# Side-chain edits in a minibinder against a DUF1845 protein

An arginine projected from a helix of the target, a DUF1845 domain-containing protein from Gammaproteobacteria, presenting a charged tip on a long aliphatic stem. It lay within the site modelled for a 66-residue minibinder. All structures and binding outcomes described here were predicted computationally rather than measured.

Target sequence: MENIEAEKPVNPARQELSRPVFTQKLTVNSLQAQRVVERSFSRVSRSLFSLEVILRIIGRKDAIDEVEKVITSSIKTVADDLDKTQTQLKTIMDSNGIDSVPAYTNPQIVEFEIFSPKTVQFIRLITKLDTLMGYVDTLWMNSELDNVQRATLTYEWQQRLNRLAARIIGIEKHARIAAYKEGKQQEVDAQAPAQTEDVELDEASEAGDTPLATLHAETEA

Starting binder: MKREKKAESPEVKAAILEYVNKAIAAGDPAKEILYGQLMANDLVNKLGESEDDAMDFVEDYHDLLN

Here is the predicted structure of the unmutated complex.
């Protein structure tokens, strides 16, 4: 007696195509990396997937390849700058005989769902940020960075990843608008449904106008 | 309140027009996306604009193409 079990109800708002996914569990220690995950990861991951779909619907292969190269180059630039900063801080740690980083009191185990290769590249940025925050906190605890330096470095690097995410989300927004103008709305909506929230640059712009260093200055008075 | 958009300098306006003309000449929706992002890079790296302002100017670029 096959097929006796009733089918589970399908949420109509979540009628999705069968898509391949990898799952990766990682521990995220620093508050700043946890904030990037909370604010940006789901949105940028969906935009990276949606872009692969939308560009193939509207673009010629050579133009698609060029757009993808700009996105990859933007990610690589942030990755290279993270690596460079990590190396600089690690050199200071070594010069001062500091060879350990602190533990964190509330590490988070995050299960990343990976729908596209560029999602892996963004997860690596989160991991690199987490390592960098460990070095910043280490140097701060060893009095090699003061409170203002620590606050500035942690805020600016957190926002660097959030701004990259916002840029990628903005690219996806305009690719979708272009597809709609080409009369491809039904095809796009079927394969890459729009996100439920607007994640344009406004959040990144507001964060850039109120630096964390200003907030920390109040606590020192 | 929304962040206030910075006014376009003559140099920014010239860059926008240059990239609008490139996008029109290409006639490919994916190239419209590409040229907006290349323009943003030039605004930041060559004209010293903030990344946030450059993204606002990318919106102006797209508006002219609509």

That arginine, R167, initially met binder Q37, N41 and M55. The binder's second helix also covered target A63, V67 and I171, while its third reached target R163, K173 and H174. Each mutant was made from, and compared with, the best design so far, termed the working design.

## Around target H174 and R167

The first edit was H62→Y, and predicted binding improved. This third-helix position rested against target H174 before and after, so the larger ring may have fitted it better. Elsewhere, binder D52 gained a salt bridge to target R163, while binder I33 and E59 lost contact with target V67 and K173, respectively. The edit was carried forward.

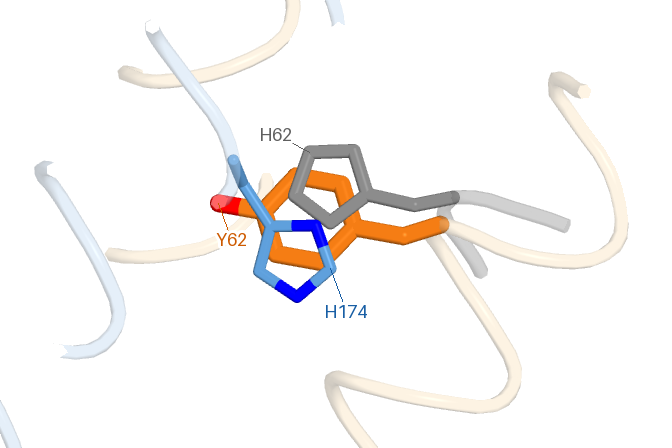
H62→Y beside target H174, with the old side chain gray, the new one orange and target residues blue. Throughout, dashed lines are the polar contacts of just the one model drawn; the text follows the consensus of the predictions, so the two can differ.

For N41→D, the predicted outcome was essentially unchanged affinity. On the second helix, a hydrogen bond to target R167 became a salt bridge, whose benefit may have been offset by the cost of desolvating the charges. The mutant was not adopted.

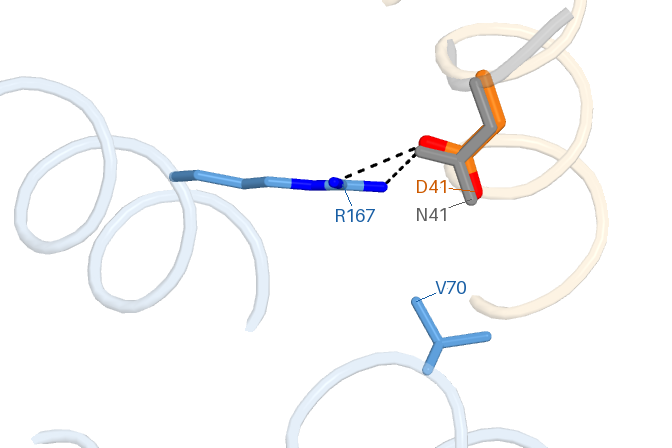
N41→D with target V70 and R167.

The pair A40→F/N41→D amounted to a predicted improvement. Alanine had only grazed target R167, whereas phenylalanine lay against it as the aspartate paired with its charge. Since N41→D alone had been neutral, the gain appeared to require F40, either independently or with D41. Both edits joined Y62 in the working design.

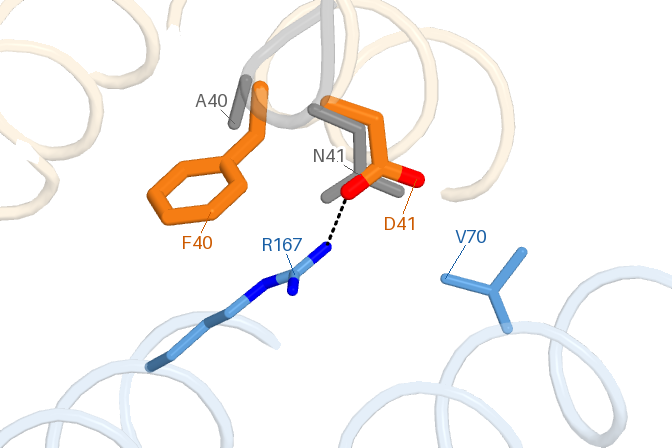
A40→F/N41→D with target V70 and R167.

## The start of the binder's second helix

The sequence containing D28→E was predicted to bind far more loosely. Binder D28, in the loop just before the helix, had formed a salt bridge with target R60, and the mutant could not be placed reliably. Charge was conserved, suggesting that side-chain geometry mattered.

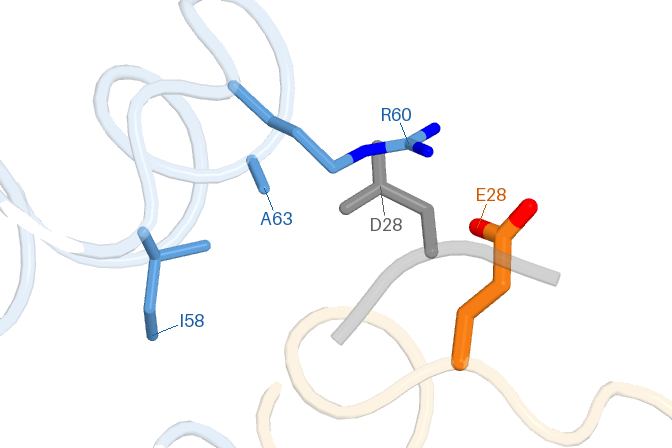
D28→E with target I58, R60 and A63.

The binder bearing A30→R/K31→G was modelled as engaging the target much less tightly than the working design. Arginine extended alanine's contact with target A63 to I58 and G59, while glycine gave up lysine's contacts with target A63 and E66. Binder D28, I33 and L34 each lost an interaction too. Crowding or a destabilized helix could have been responsible.

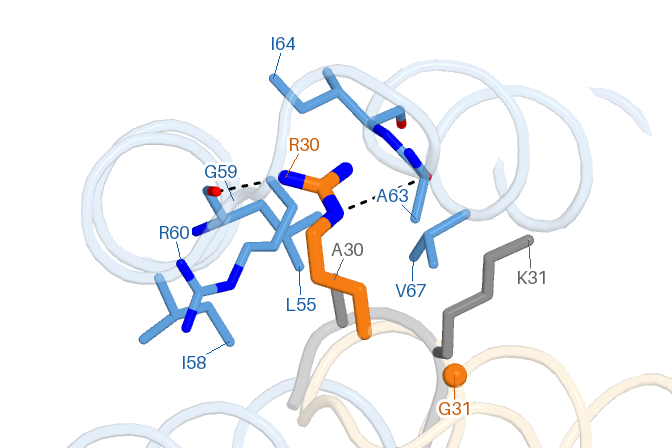
A30→R/K31→G amid target residues including I58, G59, R60 and A63.

With D28→W, computed binding worsened sharply. Tryptophan removed the charge that had paired with target R60, and no dependable binding mode emerged. As with glutamate, the loop may have missed the short aspartate, a residue well suited to capping the start of a helix.

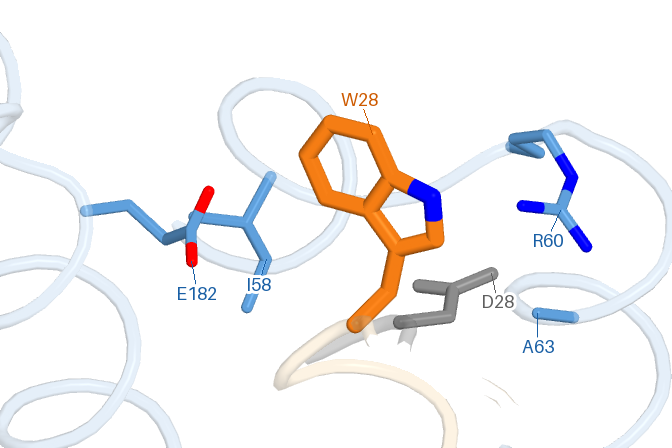
D28→W laid onto the earlier design's pose, with target I58, R60, A63 and E182.

For L34→I, the prediction was a large loss of affinity. Both isomers touched target E66 and V67, but binder K31 lost target A63 and E66, and binder I33 lost target H174. Branching closer to the backbone may have disturbed these neighbors.

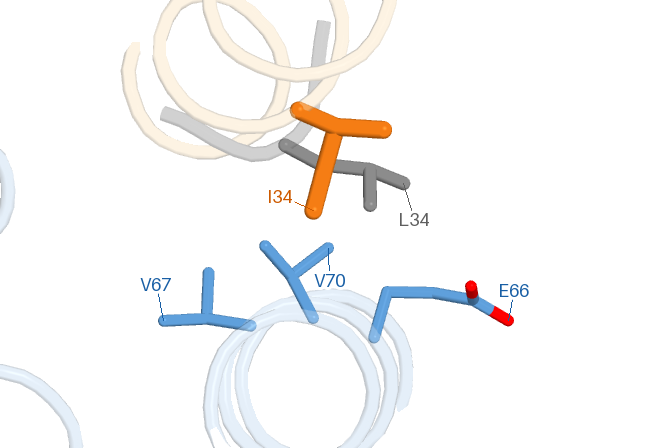
L34→I with target E66, V67 and V70.

## Charged positions and the hydrophobic center

The E32→A/E59→A mutant was a major predicted setback. Binder E32 had paired with target K181, and binder E59 had paired with target K173 while hydrogen bonding to and resting against H174. Neither alanine held a contact, the binder shifted, and its I33 and N66 also lost interactions. Acids probably suited this basic stretch, although their separate contributions were unresolved.

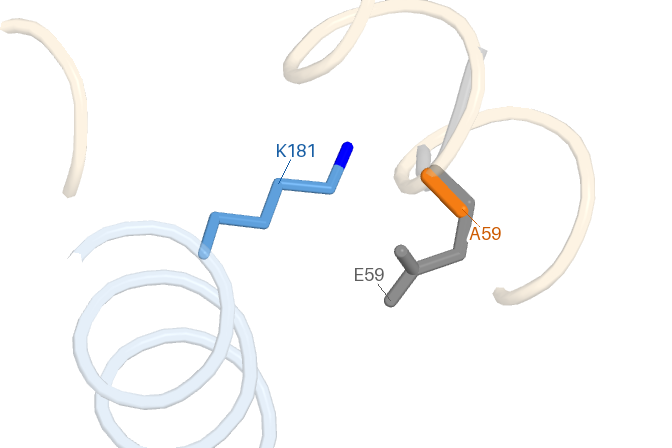
E59→A with target K181, the old binder laid onto the new pose.

The sequence containing E4→R bound with about the same predicted tightness. Neither residue, in the binder's N-terminal loop, made a lasting target contact. Elsewhere, binder E51 gained packing against target R163, and binder K31 lost its bridge to target E66. The edit was not kept.

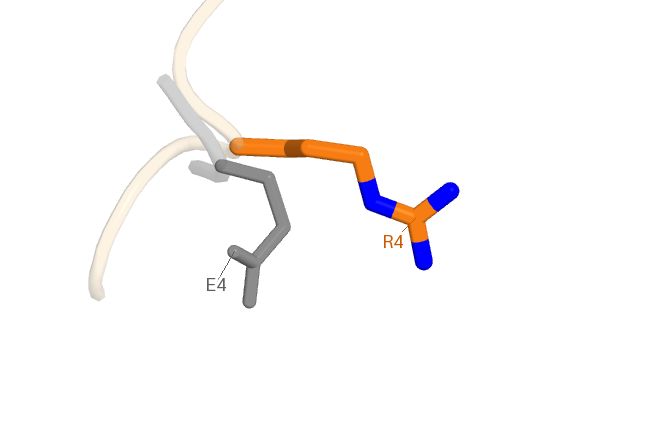
E4→R, with no target residue near enough to be drawn.

The binder bearing I33→Q was expected to engage far less tightly than the working design. From the second helix, isoleucine had nestled among target V67, H174 and A175, and the mutant's placement was uncertain. A polar amide was probably costly to bury in this largely nonpolar patch.

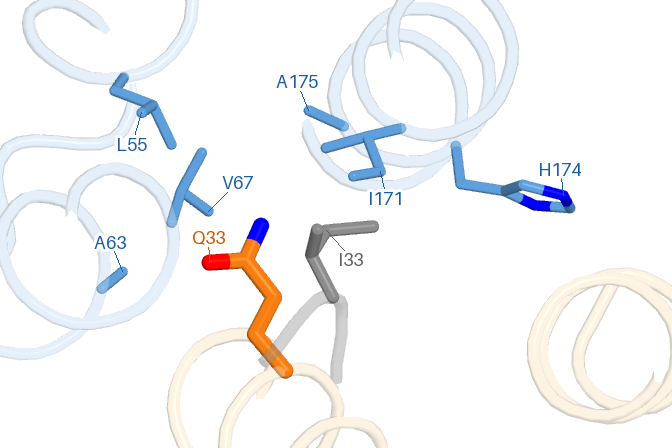
I33→Q amid target residues including V67, I171, H174 and A175.

## The flanks of the interface

Under K2→V/P29→S, predicted binding held. Binder position 2, in a loop, had no stable target partner either way. Serine retained proline's contact with target I58 and exchanged packing against E182 for a hydrogen bond, perhaps offsetting the lost bridge between binder E32 and target K181. Neither edit was retained.

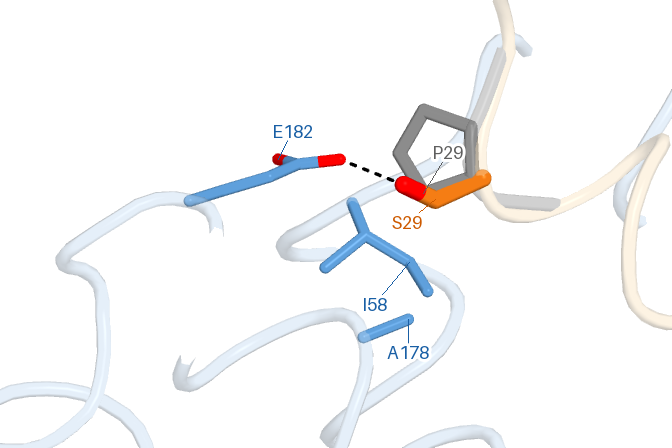
P29→S with target I58, A178 and E182.

For K31→E/L38→T, the computed outcome was a steep fall in affinity. Lysine's contacts with target A63 and E66 disappeared, as did leucine's glancing contact with target V70, and the binder docked differently. Repulsion between the new glutamate and target E66 was plausible, but threonine could also have weakened the second helix.

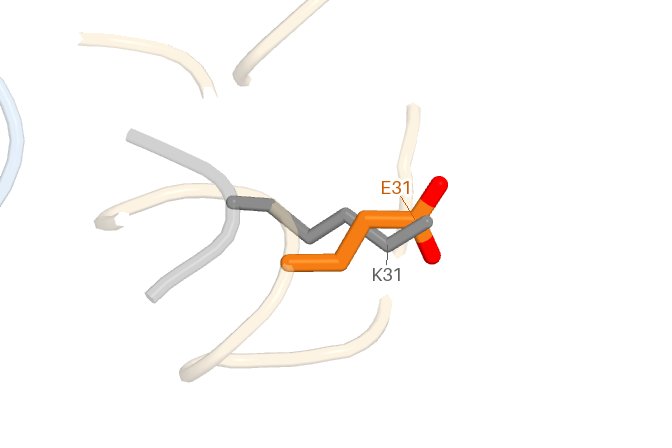
K31→E, the old binder laid onto the new pose, with no target residue close enough to draw.

The combination E59→N/N66→Y was a predicted setback. Asparagine at 59 kept a hydrogen bond to target H174 but lost the packing there and the bridge to K173. The terminal tyrosine traded a hydrogen bond with target K181 for contacts with H174 and I177, and binder E32 also released K181. The lost charge pairs may have outweighed the new contacts.

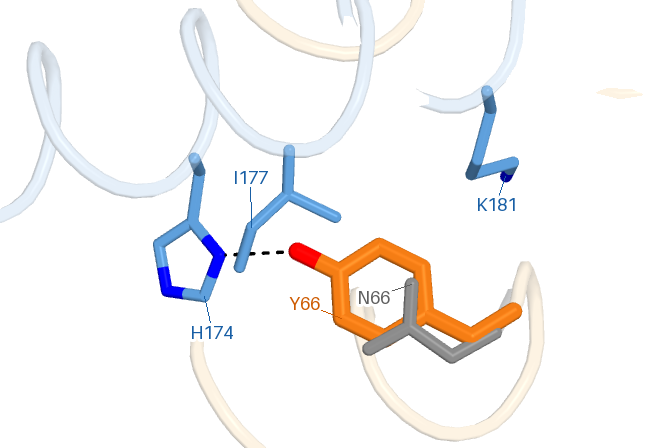
N66→Y with target H174, I177 and K181.

The sequence containing N66→T was modelled as binding about equally tightly. The hydrogen bond to target K181 dwindled to a marginal contact, suggesting that it had contributed little. The working design kept N66.

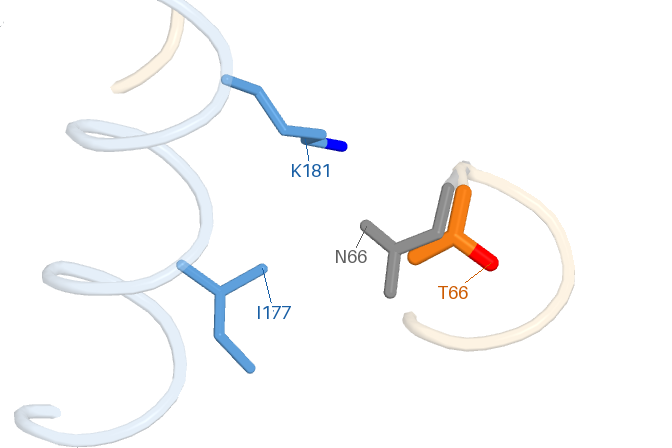
N66→T with target I177 and K181.

## Along the binder's second helix

The binder bearing A30→S/F40→Y was predicted to engage less tightly than the working design. Alanine had sat against target A63, whereas serine only brushed it and its surroundings. Tyrosine preserved the ring contact with target R167, but binder L65 lost a backbone hydrogen bond to target K181. Either added hydroxyl might have been unfavorable.

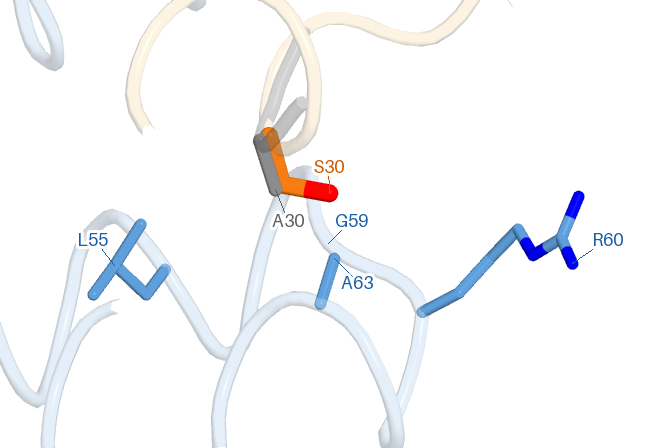
A30→S with target L55, G59, R60 and A63.

With K31→A, computed binding held, and the working design stayed as it was. Alanine scarcely reached target A63, and the salt bridges from binder K31 to target E66 and binder D28 to target R60 were lost. Those bridges alone therefore seemed unlikely to explain the earlier losses involving these positions.

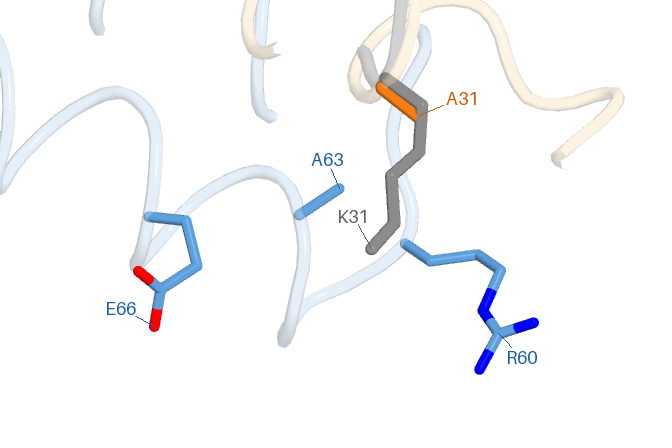
K31→A with target R60, A63 and E66.

## The interface as a whole

The best design overall carried A40→F/N41→D/H62→Y and was predicted to bind far better than the starting binder, with a confidently modelled interface.

Final binder: MKREKKAESPEVKAAILEYVNKAIAAGDPAKEILYGQLMFDDLVNKLGESEDDAMDFVEDYYDLLN

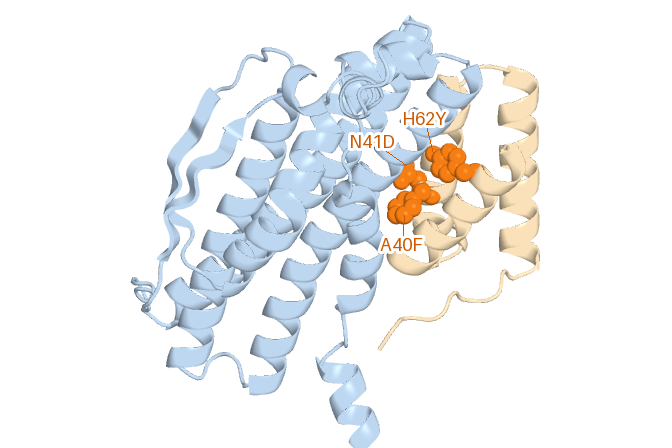
The final complex, with the target pale blue, the binder pale orange and side chains that differ from the start as orange spheres.

The predictions favored a nonpolar face on the binder's second helix, with small A30 against target A63, I33 among target V67, H174 and A175, and leucine at 34. They also favored binder F40 together with D41 at target R167, and Y62 against target H174. Aspartate was preferred at binder position 28, apparently for its shape, and binder acids E32, D52 and E59 complemented target K181, R163 and K173.

The predictions disfavored glutamate or tryptophan at binder position 28, polar glutamine at 33 and β-branched isoleucine at 34. Paired edits that enlarged A30, removed the charge of E59, or put glycine or glutamate at 31 also fared poorly, though no single edit was isolated as the cause. Binder positions 2, 4 and 29 tolerated the edits tried, as did 31 with alanine and 66 with threonine.